# Editing a minibinder against a PqqD family protein

The target is a PqqD family protein from Sphingomonadales.

Target sequence: MKTGDPRAIYRRCEDLVVCDLDGGSALLDLNTSTYFKLNGTASFIWEKLGDRPMSADMLAEELIQVYDVDKAVCLPDIQNVLAELATAKLVTTVHP

Starting binder: NKPANSPVVQSMQNGEPGVQEIGPDSKISLEEAMRILMKLAPSVIKKYPNDPKKMIKGLLLTKRYMILKLKKHLQ

Co-folded model of the target and the binder:
Amino acid sequence: MKTGDPRAIYRRCEDLVVCDLDGGSALLDLNTSTYFKLNGTASFIWEKLGDRPMSADMLAEELIQVYDVDKAVCLPDIQNVLAELATAKLVTTVHP
Amino acid sequence: NKPANSPVVQSMQNGEPGVQEIGPDSKISLEEAMRILMKLAPSVIKKYPNDPKKMIKGLLLTKRYMILKLKKHLQ
């Protein structure tokens, strides 16, 4: 199920501490005292959102520049991971 | 060519969840938990160098996670 506009803009939530792991990242949420592990795709997304708010379409364009995958394959996965991040309250949408 | 077996490509191919909450019941070994703690503590310090209240909170939370994981391991 597609769960979002690929042009919707996301940004990181605040008060999250990140560290790099082999193949992913770990996050600590200071407000909920909760820890998360991010897979490789989620870690990539998290890292890029540190530079500026970005949409799924923008993230897919960044990802295909670095990895050997088609945009048609990675865009739905990026949308799904953004939805997971939003559900966990790690990212939020920004309205134009 | 770009790497085909990178963690990013592998996570797309494996269908693994992008986000997993880590609790005392997680399947992360004590050794892996120690590794995460060793990396999180400096990250807390770097993120809040001028906010000692948040820095101390972050460091205490990383310690609490280790204690809870160790208790689970010993049971």

All structures and binding effects here are computed, so treat them as plausible estimates rather than measurements.

## 1. K2R + V44E + Y48F

The binder's K2 lies along target residues I64 to D68. V44 touches the target's V17, while Y48 hydrogen-bonds to its D15 and contacts L30.

This mutant is predicted to weaken binding greatly, and no reliable complex emerges. A charge beside greasy V17 or the loss of tyrosine's hydroxyl could be responsible. The starting design remains the template for further edits.

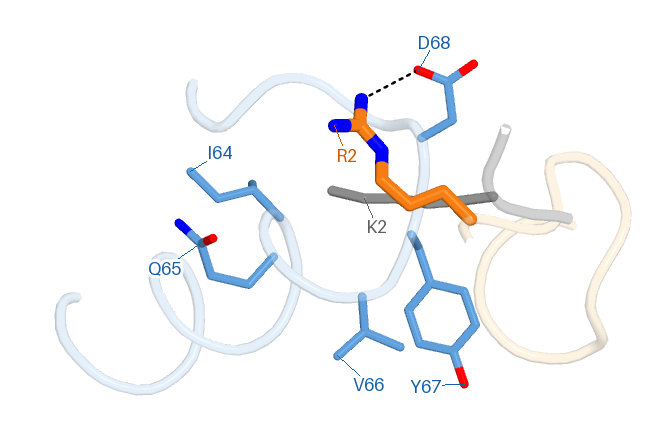
K2R beside target residues I64 to D68, with the old side chain gray, the new one orange and the target's residues blue. Only one of the repeated predictions is pictured each time, with dashes for its possible hydrogen bonds; some don't hold up in repeat predictions, and the text doesn't count them.

## 2. L40F + L61V

L40, in the binder's second helix, touches the target's V17, C19 and Y35. L61, in the third, meets target L28, L30 and S33.

Predicted binding is essentially unchanged, so the template stays. F40 additionally reaches target A26, L27 and L28, while the shorter V61 lets go of L28 and L30. Gain and loss may cancel.

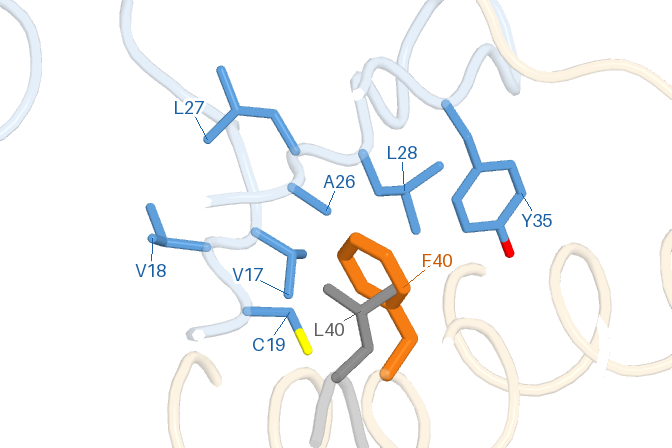
L40F with target V17, C19, A26, L27, L28 and Y35.

## 3. L61I + Y65F

Binder L61 rests against target L28, L30 and S33, and binder Y65 against target Y35.

The pair is predicted to strengthen binding and becomes the template. I61 keeps those neighbors and adds side-chain contact with Y35, which F65 still touches. This largely nonpolar patch may have little use for the hydroxyl at 65, though neither edit is isolated.

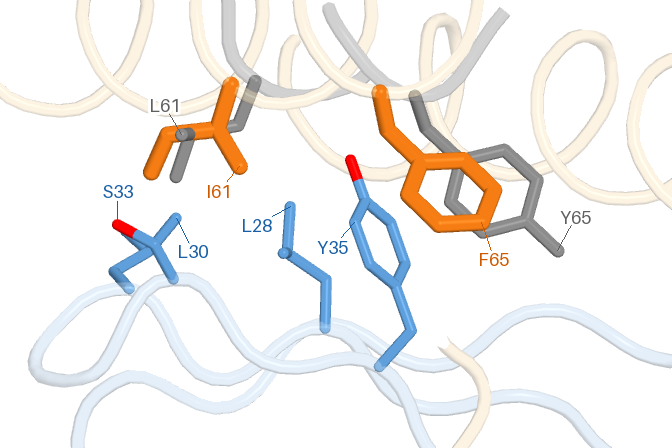
L61I + Y65F near target L28, L30, S33 and Y35.

## 4. L40P

The binder's L40 now contacts target V17, C19, L28 and Y35.

Proline is predicted to weaken binding severely, leaving no dependable placement on the target. It lacks the backbone NH that a helix needs, so it probably distorts the second helix while removing a central hydrophobic side chain. L40 stays.

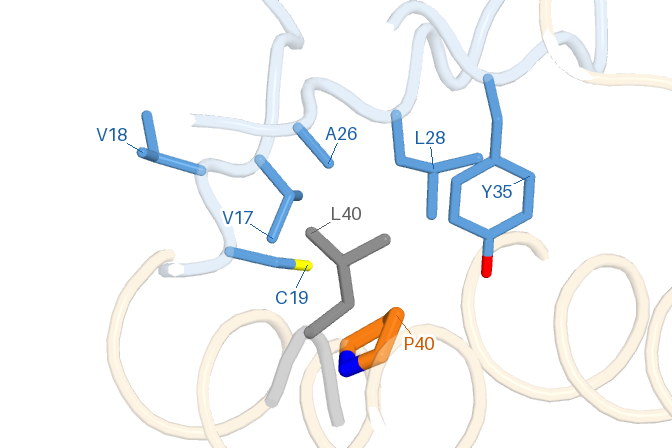
L40P among target V17, V18, C19, A26, L28 and Y35.

## 5. P3E + A4S + T62I

In the binder's opening loop, P3 touches target Y67 and A4 has no lasting partner. T62 hydrogen-bonds through its backbone to target Y35.

Together these edits are predicted to strengthen binding greatly, and all enter the template. E3 forms backbone hydrogen bonds with target V66 and D68, plausibly helped by the NH that proline lacked. S4 meets D68, and I62 adds hydrophobic contact with target L28. Either region could supply the gain.

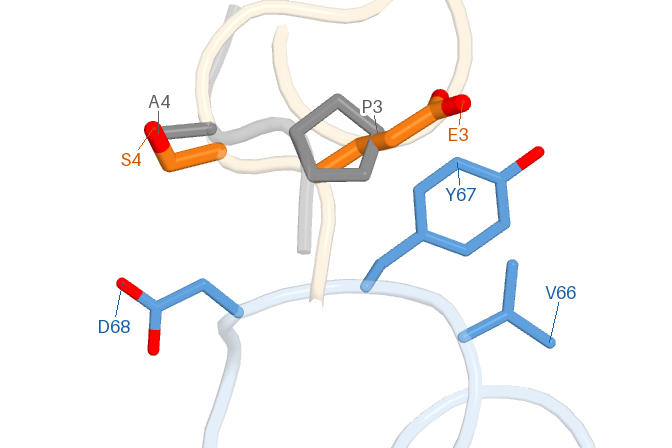
P3E + A4S alongside target V66, Y67 and D68.

## 6. Q20E

Q20, on the binder's strand, pairs backbone to backbone with target K37.

The edit has no clear effect on predicted binding and is not kept. E20 preserves the pairing but forms no salt bridge with the lysine, suggesting that the backbone does the work here.

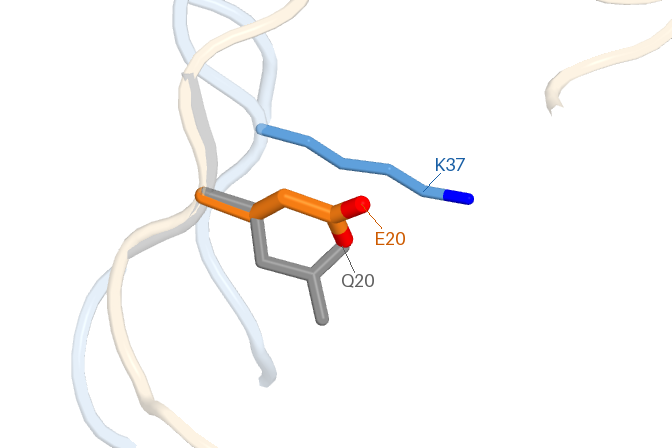
Q20E next to target K37.

## 7. Q20I + K57L + F65A

Binder Q20 pairs with target K37, K57 hydrogen-bonds to the backbone of target L30, and F65 leans on target Y35.

Binding is predicted to stay about level, and the template is retained. I20 maintains the pairing, L57 trades its hydrogen bond for nonpolar contact, and even A65 reaches Y35. These positions seem tolerant, although opposing effects could be hidden.

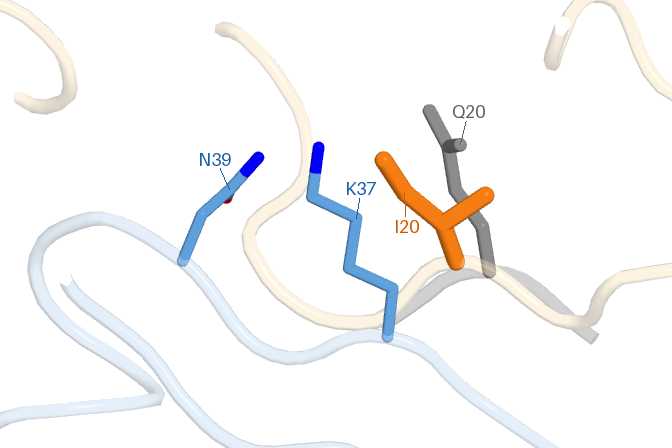
Q20I with target K37 and N39.

## 8. I61L

The binder's I61 touches target L30, S33 and Y35.

Restoring leucine is predicted to strengthen binding, making this the template. L61 keeps L30, S33 and its backbone bond to Y35, while binder I36 gains contact with target K37. These contacts hardly explain the result. Leucine may suit the helix or the newly added I62 better, or Y65F may have driven the gain in mutant 3.

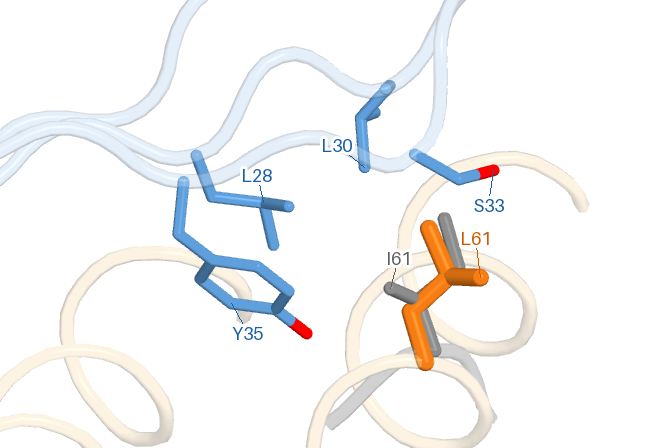
I61L beside target L28, L30, S33 and Y35.

## 9. V19E + Y48K + F65I

V19, on the binder's strand, nestles among target F36, L38, E84 and L85. Binder Y48 bonds to target D15, and F65 touches target Y35.

Predicted binding weakens drastically, with no trustworthy arrangement of the chains, and the mutant is dropped. Glutamate in a hydrophobic site next to the acidic E84 is a likely cause, but losing Y48 may also matter.

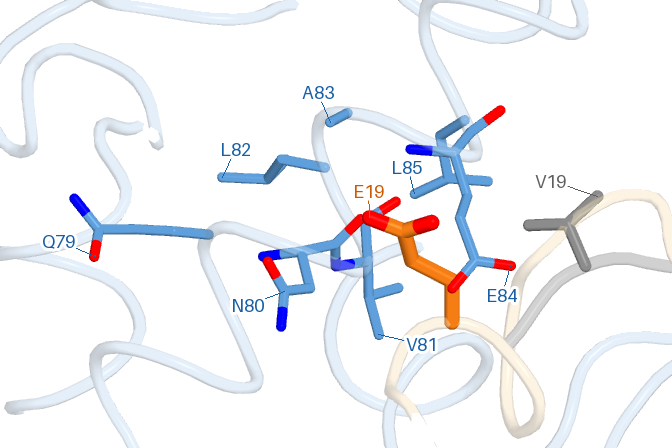
V19E laid onto the earlier design's pose, with target residues Q79 to L85.

## 10. S43D + I62F

Binder S43 hydrogen-bonds to the backbone of target V18, and I62 contacts target L28.

The combination is predicted to weaken binding sharply and is discarded. D43 only grazes V17 and V18, perhaps because aspartate cannot donate a hydrogen bond as serine does. F62 touches target Y35 instead of L28, so its ring may fit poorly.

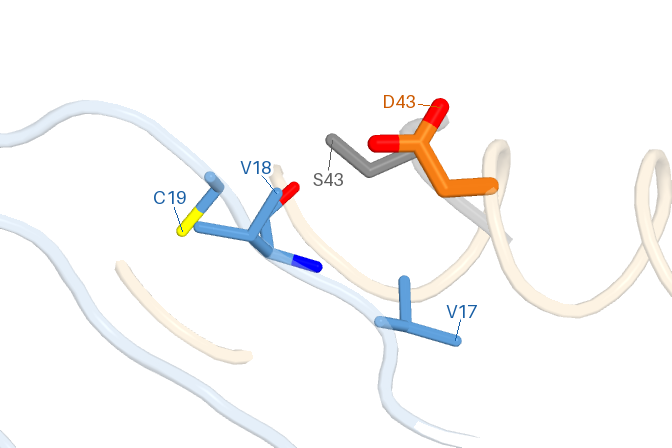
S43D facing target V17, V18 and C19.

## 11. V8A + K39R + Y48H

V8, in the binder's first helix, sits against target G40, L63 and Y67. Binder K39 engages target C19 and the D20 backbone, and Y48 spans target D15 and L30.

Binding is predicted to weaken greatly, so none is adopted. R39 preserves lysine's contacts, but A8 retains only a backbone bond to target T41, and H48 scarcely reaches its partners. The shorter side chains are the likelier culprits.

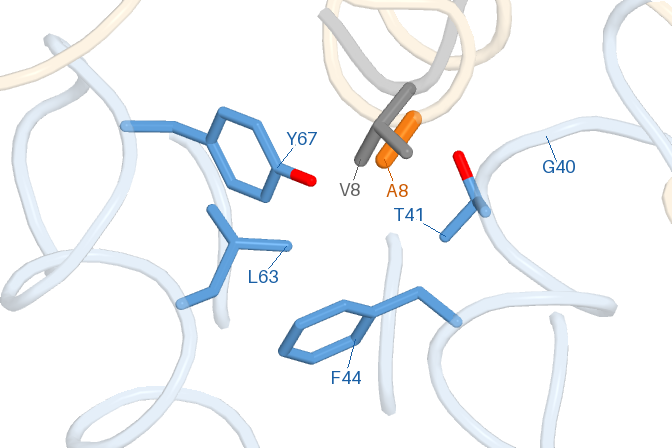
V8A with target G40, T41, F44, L63 and Y67.

## 12. I22V + I62T + F65L

Binder I22 lies along target Y35, F36 and K37. I62 touches target L28, and F65 touches Y35.

This mutant, too, is predicted to weaken binding substantially and is set aside. V22 and L65 keep their partners, whereas the smaller, polar T62 nearly loses L28. That points toward position 62 without isolating it.

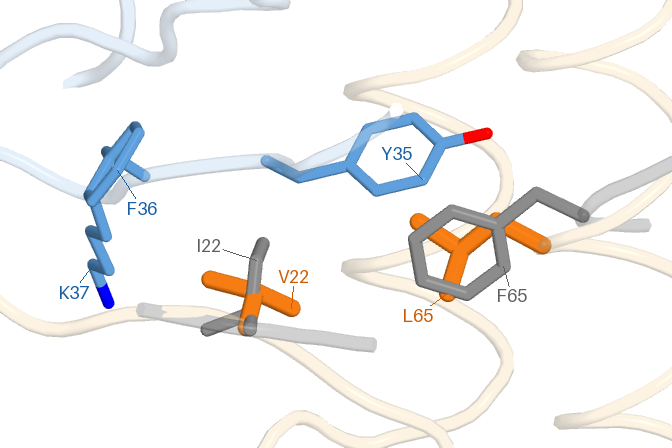
I22V + F65L by target Y35, F36 and K37.

## 13. E3K + E21D + F65M

The binder's E3 makes backbone bonds with target V66 and D68. E21 contacts target T34 and F36, and F65 contacts Y35.

The edits are predicted to weaken binding, so the template stands. K3 and M65 preserve their contacts, but D21 no longer reaches T34. Its shorter side chain may be responsible, though the charge reversal at 3 could contribute.

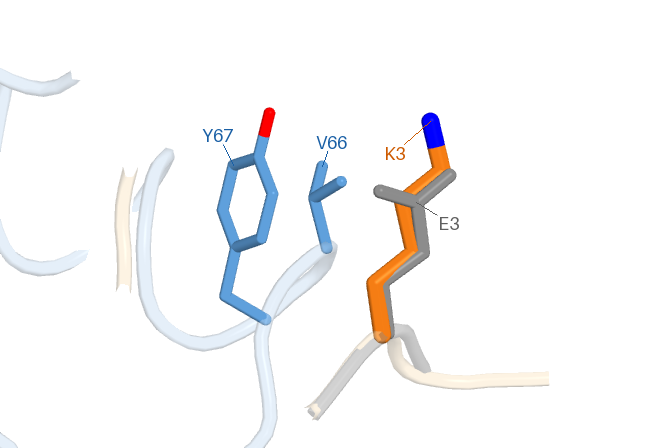
E3K near target V66 and Y67.

## 14. K2I + K54G

Binder K2 hydrogen-bonds to the backbone of target I64, and K54 forms a salt bridge with target D15.

Weaker binding is predicted, and both lysines stay. I2 loses target I64 and Q65. G54 gives up the salt bridge, and binder Y48's bond to D15 disappears too. These polar losses probably count, and glycine may also loosen the third helix.

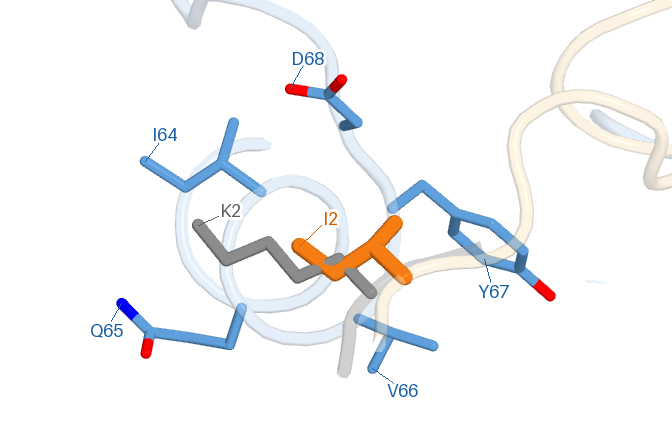
K2I along target residues I64 to D68.

## 15. P7S

P7, early in the binder's first helix, touches target G23.

Serine leaves predicted binding about the same and is not carried forward. S7 also touches G23, so this contact apparently does not require proline's ring.

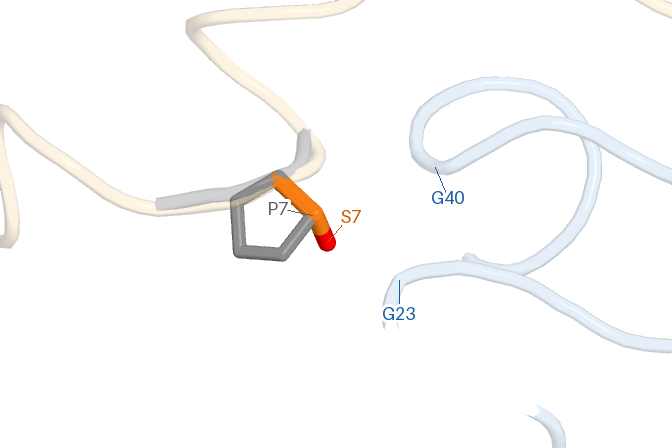
P7S with target G23 and G40.

## 16. L37F + I62Y

Binder L37 contacts target Y35, and I62 contacts target L28.

The pair is predicted to weaken binding markedly and is rejected. F37 only brushes Y35, and Y62 has no consistent target partner. As with F62, an aromatic ring may be too bulky here.

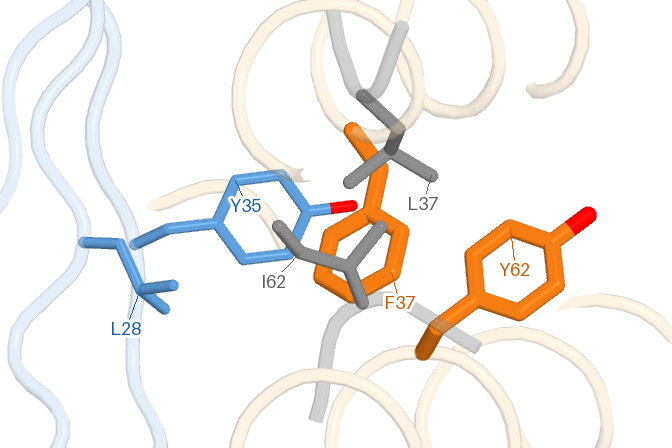
L37F + I62Y near target L28 and Y35.

## What the target wants

The best design is mutant 8, carrying P3E + A4S + T62I + Y65F. It is predicted to bind much more strongly than the start, with a confidently modelled interface.

Final binder: NKESNSPVVQSMQNGEPGVQEIGPDSKISLEEAMRILMKLAPSVIKKYPNDPKKMIKGLLLIKRFMILKLKKHLQ

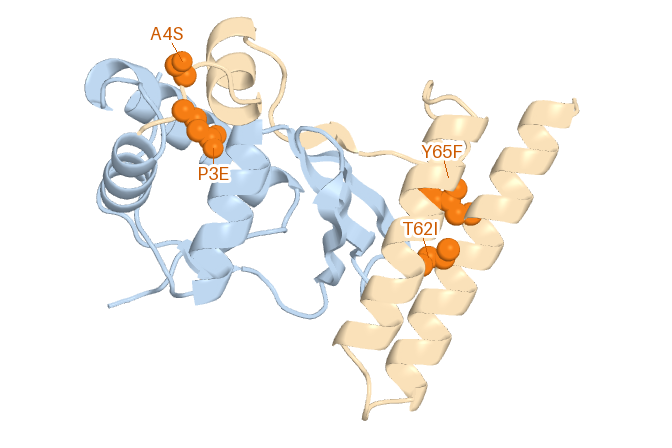
The final complex, with the target pale blue, the binder pale orange and side chains that differ from the start as orange spheres.

The predictions favor a binder whose residues 18 to 22 pair with the target's Y35 to N39 strand, flanked by hydrophobic side chains. Binder V8 covers target L63 and Y67, V19 sits among F36, L38 and L85, and L40 spans V17, C19, L28 and Y35. Leucine is preferred at binder position 61, and isoleucine at 62, against target L28.

Among polar contacts, they favor keeping binder Y48 and K54 at target D15, S43 at the V18 backbone, and K2 and a non-proline residue 3 along I64 to D68. Binder positions 7 and 20 look permissive, as may 57 and 65.

The clearest thing to avoid is proline at binder position 40. Evidence from combined edits also argues against acidic residues at 19, 43 or 44, shortening V8, replacing Y48, and threonine or aromatic rings at 62.